The binder covers a surface of ribosome-binding factor A from Aquificota that takes in a helix near the end of the chain, the strands and loops beside it, and parts of neighboring helices. It is a 63-residue minibinder that meets this surface with two helices. All structures and effects on binding described here are computed, not measured.

Target sequence: MKGGHRIERLQELFKEEISRMLVEGRIKDPGVGFVTITKVEVTRDLSFATVYFSVMGSEEEKEETLHALERAAGYIQGQMGRSIRVRKIPRLRFKVDKNLEHSLRIGELLQKIREKK

Starting binder: DERIRIAAERYEYHKEVVLNFFAYYEVAKARGDRARMRRLRRKGPEAVERFIRSADLLEEALQ

The two are predicted to dock like this:
């Protein structure tokens, strides 16, 4: 009965903590670009967390940011363990969230509508 | 109509804000100005979230 709410709450806590690390400049890898954490999905056994992020830039810049976050994954996991009380801190996987790219494409659609006049 | 017009205006506004952050970030990166890069990373994420939300609302209004 309570399991779904606990996992969802934990996903929000992880998102908030990782976002805070980025905002506070605690992740110092120079490959980390202009990034926003959009959601975190955690397996029910707490073994893995998939961290979705958006970044402004080219495909090359997205790759650079992905690799930088992967290099920092152990550090981020360690910091989460100091901030969040859970029975197990999951291993982190990072994935580009296409939400920002989609948002920019809405502008192209709007422009096409305007040009048909 | 009016709903689409308002949503489009908010989308354009938030898009401009995000693009300005990104432009300043790229200049700071090119100059190696890490302090400015950190400041922009600190302030930019909220702007990005507001833009994504405004785009979602515009997309919904266009459907």
């Amino acid at each position: 009965m309570k399991g779904g709410h606990r996992i969802e709450r934990l996903q929000e806590l992880f998102k908030e903590e990782i976002s805070r690390m980025l905002v506070e400049g605690r992740i110092k890898d120079p490959g980390v670009g202009f990034v926003t954490i959009t959601k975190v999905e955690v397996t029910r056994d707490l073994s893995f967390a998939t961290v979705y992020f958006s970044v402004m830039g080219s495909e090359e810049e997205k790759e650079e940011t992905l690799h930088a976050l992967e290099r920092a994954a152990g550090y981020i996991q360690g910091q989460m363990g100091r901030s969040i009380r859970v029975r197990k801190i999951p291993r982190l996987r990072f994935k580009v969230d296409k939400n920002l790219e989609h948002s920019l494409r809405i502008g192209e659609l709007l422009q096409k509508i305007r040009e048909k006049k | 109509d009016e709903r689409i017009r308002i949503a489009a205006e908010r989308y354009e506004y938030h898009k401009e804000v995000v693009l300005n952050f990104f432009a300043y970030y790229e200049v700071a990166k090119a100059r190696g100005d890490r302090a400015r890069m950190r400041r922009l990373r600190r302030k930019g994420p909220e702007a990005v979230e507001r833009f994504i939300r405004s785009a979602d609302l515009l997309e919904e209004a266009l459907q």

Each trial makes one or more replacements in the binder and is compared with the current lead, initially the starting design.

## Trial 1: I52W

I52W is predicted to bind far worse. The original isoleucine, on the binder's second helix, only grazes the target's N99, L100 and S103. With tryptophan, the complex cannot be modelled reliably. The large, rigid indole may not fit here, but there are no contacts to confirm that.

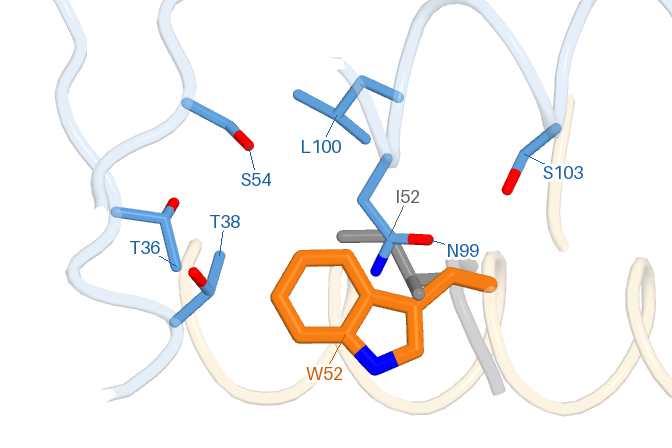
I52W near target T36, L100 and S103, with the old side chain in gray, the new in orange and target residues in blue. These views use one predicted model apiece and draw its polar contacts as dashes; the text goes by what most predictions agree on, which may be fewer bonds.

## Trial 2: V48I

V48I comes out ahead in the prediction and becomes the current lead. Valine, on the second helix, scarcely reaches the target's F34, T36 and L100, whereas isoleucine rests against F34, V35 and T36. Its extra methyl group probably fills space along the target's strand while keeping the contact nonpolar.

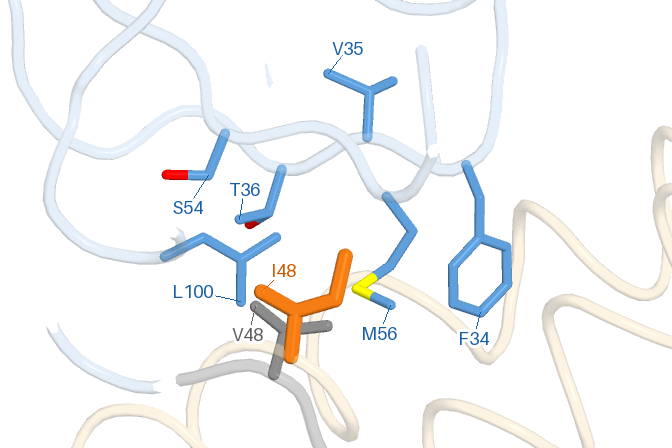
V48I with target F34, V35 and T36.

## Trial 3: R41E/F51N

R41E/F51N underperforms badly in silico. In the current lead, R41 lies against the target's G33, and F51 covers target L100, S103 and L104. The variant has no dependable placement on the target. Reversing a charge and removing a hydrophobic ring could each be costly, and this trial cannot separate them.

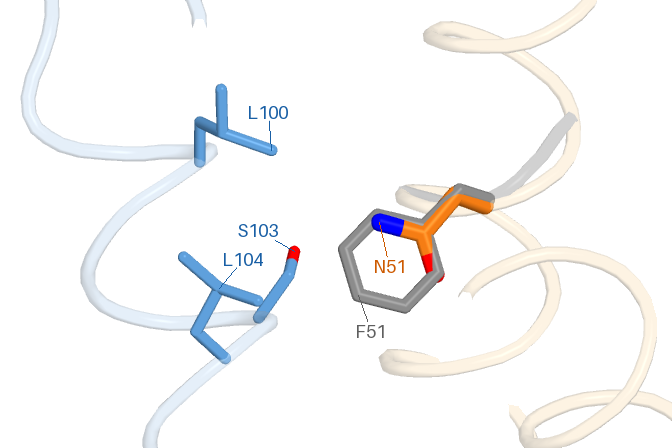
F51N with target L100, S103 and L104, the variant laid onto the earlier design's pose.

## Trial 4: Y11W

Y11W is expected to reduce affinity. Tyrosine, on the first helix, hydrogen-bonds to the target backbone at S103, L104 and G107 while lying against I106 and G107. Tryptophan keeps the packing but bonds only to S103, and binder K15 gains contact with L104. The tyrosine hydroxyl seems better placed for this backbone than the indole NH.

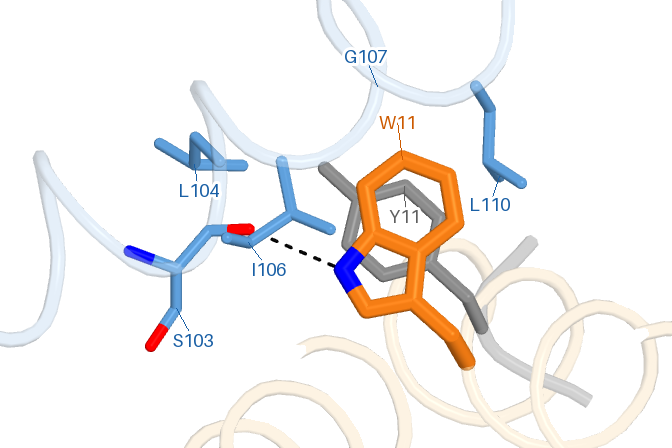
Y11W with target S103, L104, I106 and G107.

## Trial 5: L62F

L62F comes out behind in the prediction. Leucine, at the end of the second helix, touches the target's I113. Phenylalanine reaches L109 as well, and binder L58 picks up target L110. These added hydrophobic contacts do not explain the loss.

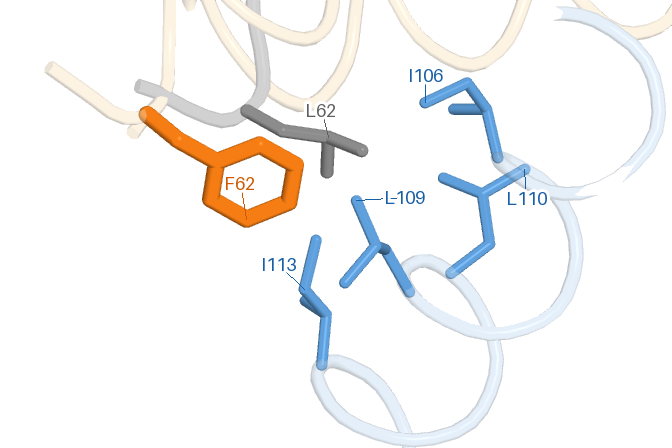
L62F with target L109, L110 and I113.

## Trial 6: P45I

P45I is predicted to stabilize the complex and is carried forward. Proline sits within the second helix, against the target's T36. Isoleucine instead meets target L22 and V23 and makes a backbone hydrogen bond to T36, while binder I52 settles against N99. The gain plausibly comes from covering this hydrophobic patch, and removing proline may also ease the helix.

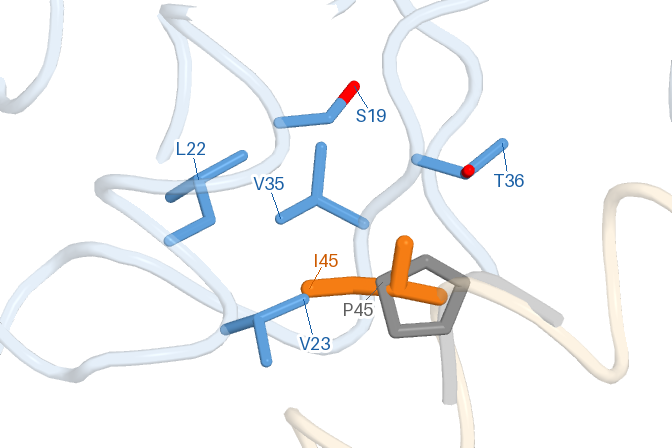
P45I with target L22, V23 and T36.

## Trial 7: I52D

I52D is expected to reduce affinity sharply. Isoleucine's packing against the target's N99 and L100 gives way to hydrogen bonds with N99 and S103, and the backbone bond from binder I45 to target T36 disappears. The new bonds probably cannot repay the cost of drawing a carboxylate out of water and leaving L100 less covered.

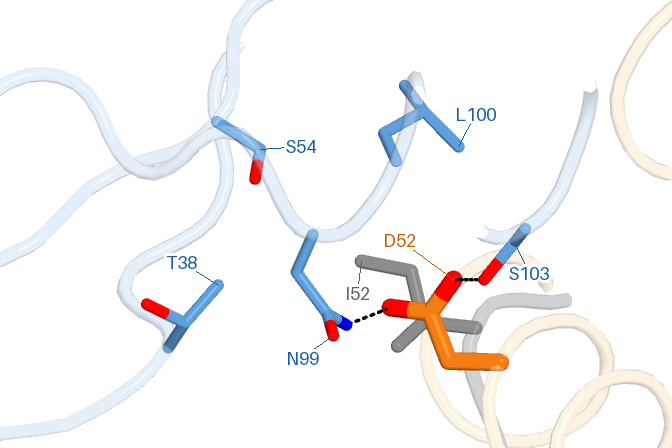
I52D with target N99, L100 and S103.

## Trial 8: I52F

With I52F, predicted binding is about the same, so isoleucine stays. The ring keeps the target's N99 and L100 and extends to T36, T38 and S103. Binder K15 gains target L104, while I45 loses its backbone bond. The site evidently accepts a ring smaller than tryptophan's, though the wider contact brings no net benefit.

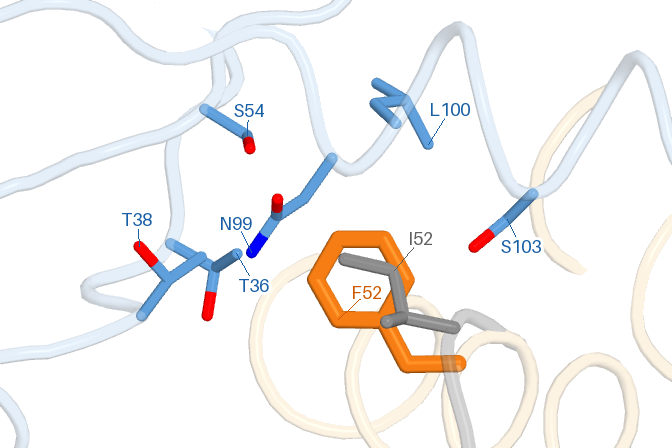
I52F with target T36, T38, N99, L100 and S103.

## Trial 9: F22L/Y25F

F22L/Y25F is predicted to destabilize the complex severely. Both positions lie on the first helix, facing target loops. Leucine keeps F22's contacts with the target's F34 and M56 but misses G57, while position 25 still meets G33 and F34. Binder L19 gains target M56, but the K29 salt bridge to target E61, the I45 backbone bond and the I52 contact with N99 all vanish. Such scattered losses suggest a slight shift of the whole binder.

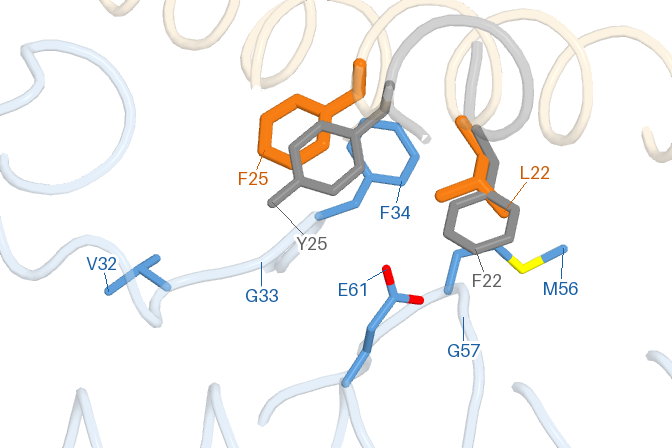
F22L/Y25F with target G33, F34, M56, G57 and E61.

## Trial 10: Y25F

Y25F alone leaves the prediction essentially unchanged and is not kept. The ring meets the target's G33 and F34 with or without its hydroxyl. The I45 backbone bond and the I52 contact with N99 lapse again, so losing them seems to cost little. This points to F22L, alone or in combination, as the source of the previous drop, perhaps because leucine cannot span the loop as a flat ring does.

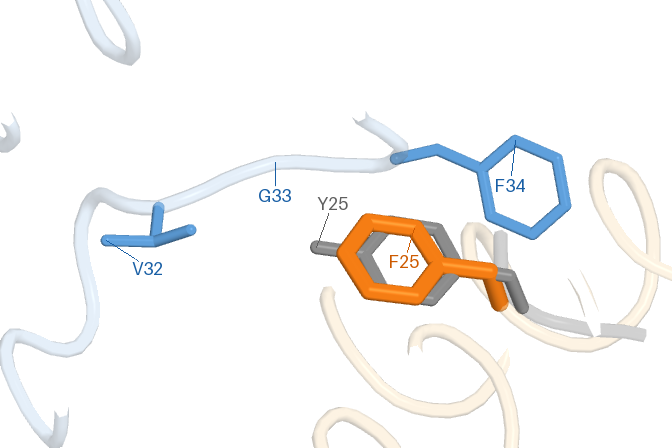
Y25F with target V32, G33 and F34.

## Trial 11: I4L/I52M

I4L/I52M outperforms the current lead in silico and takes its place. Position 4, on the first helix, has no lasting target contact with either residue. Methionine at 52 touches the target's N99 and L100, just as isoleucine does. Its flexible chain might fit more comfortably, or leucine might favor the helix, but the contacts do not account for the gain, and neither replacement can be credited alone.

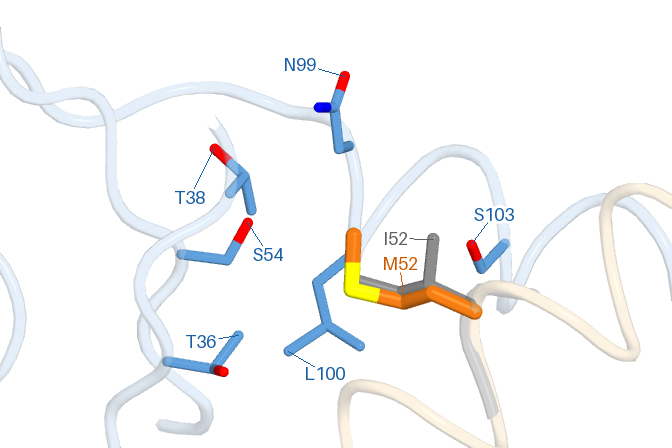
I52M with target N99, L100 and S103.

## Trial 12: F22Y/R38Q

F22Y/R38Q is predicted to bind about as well as the current lead, which stands. Tyrosine preserves the contacts with the target's F34, M56 and G57 and adds a hydrogen bond to E61. On the second helix, glutamine reaches target G25 where R38 had no persistent partner, and binder R41 gains a bond to the G33 backbone. The result fits a preference for a ring at 22, with the added polar contacts perhaps only replacing bonds to water.

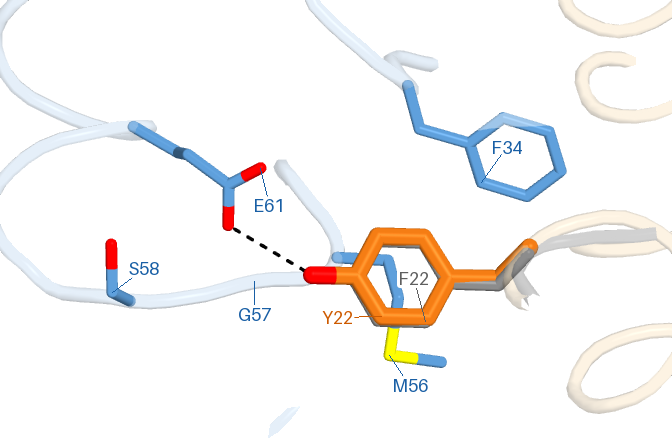
F22Y with target F34, M56, G57 and E61.

## Trial 13: Y25F/L62M

Y25F/L62M makes no clear difference in silico and is set aside. Position 25 keeps the target's G33 and F34. Leucine 62, which in the current lead touches target L109 and I113, gives way to a methionine against L109 and L110. Binder R41 gains contacts with target G33 and V35, while R38 nears the like-charged target K28. Trading one aliphatic partner for another at 62 appears tolerable.

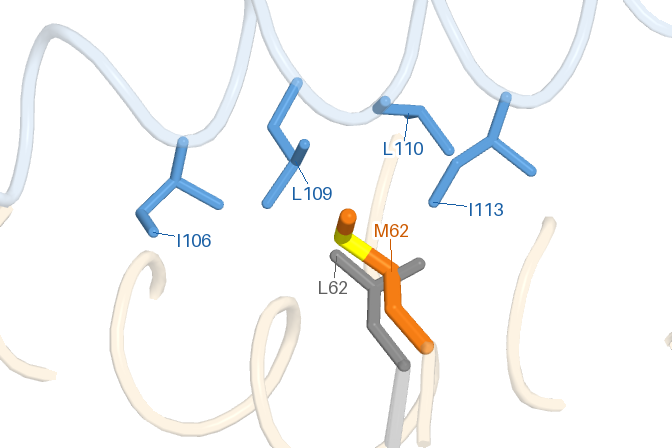
L62M with target L109, L110 and I113.

## Trial 14: I48D

I48D falls far behind in the prediction. Isoleucine lies against the target's F34 and T36, whereas aspartate hydrogen-bonds to T36 and loses F34. Binder Y11 also loses target I106, although L19 gains M56. As at position 52, a hydrogen bond seems poor compensation for putting a charge where a nonpolar side chain fits.

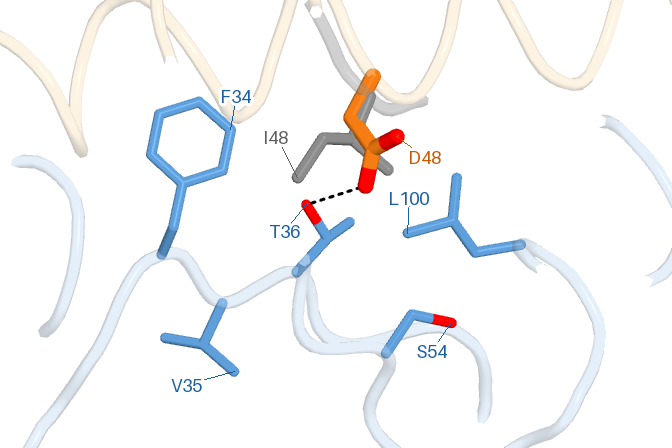
I48D with target F34, V35 and T36.

## Trial 15: Y25F

Y25F, now made alone in the lead carrying I4L/I52M, again has no appreciable predicted effect, and tyrosine stays. Contacts with the target's G33 and F34 persist, and binder R41 gains the G33 backbone bond and V35 contact seen in trial 13. The hydroxyl looks dispensable in both backgrounds.

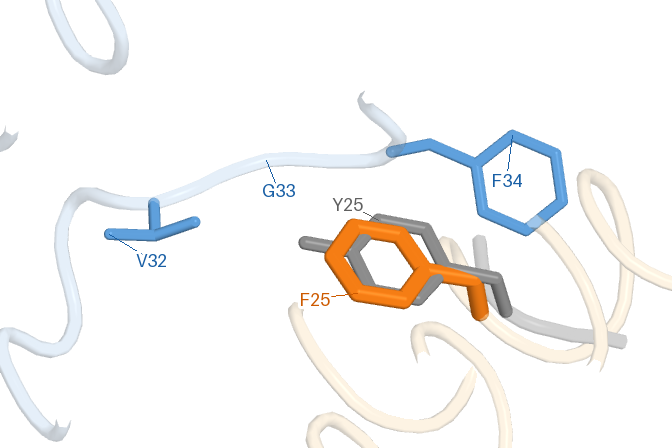
Y25F with target V32, G33 and F34.

## Trial 16: E59Q

E59Q is expected to leave affinity about level and is not adopted. Both glutamate and glutamine, late in the second helix, hydrogen-bond to the target's H102 and lie against I106. The contact apparently has no need of a negative charge.

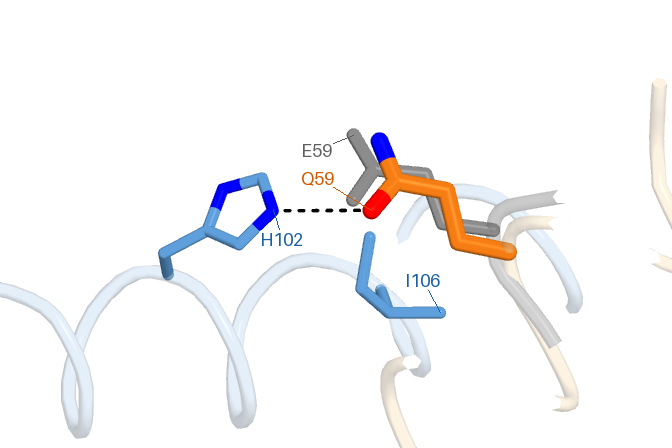
E59Q with target H102 and I106.

## The resulting design

The best design is the lead from trial 11, carrying I4L/P45I/V48I/I52M. It is predicted to bind far better than the starting design, and its interface is modelled with confidence.

Final binder: DERLRIAAERYEYHKEVVLNFFAYYEVAKARGDRARMRRLRRKGIEAIERFMRSADLLEEALQ

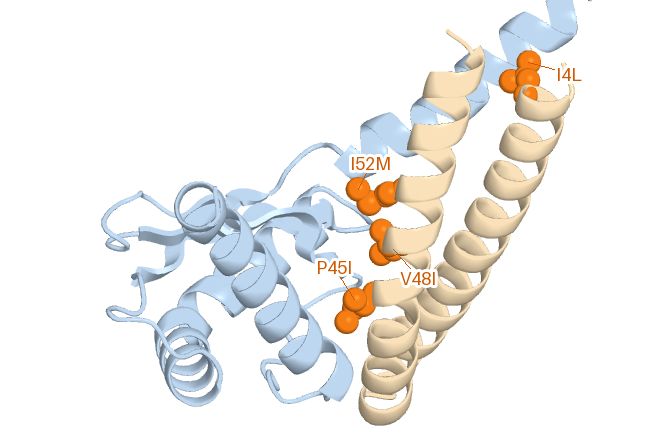
The whole final complex, with the target in pale blue, the binder in pale orange and side chains that differ from the start as orange spheres.

The predictions favor nonpolar side chains along the middle of the binder's second helix: isoleucine at 45 against the target's L22 and V23, and isoleucine at 48 against F34 and T36. Position 52, facing target N99 and L100, accepts isoleucine or phenylalanine, and holds methionine in the best design, where it arrives together with I4L. Binder F51 and R41 are worth retaining, although they are tested only as a pair.

On the first helix, the predictions favor tyrosine at 11 for its bonds to the target's helical backbone, and an aromatic ring at 22 across target F34, M56 and G57. There is latitude for tyrosine or phenylalanine at 25 and, on the second helix, for glutamate or glutamine at 59 and leucine or probably methionine at 62.

They disfavor aspartate at 48 or 52, tryptophan at 11 or 52, phenylalanine at 62 and, most likely, leucine at 22. On this surface, a well-fitted nonpolar side chain is predicted to be worth more than extra bulk or a hydrogen bond bought with a buried charge.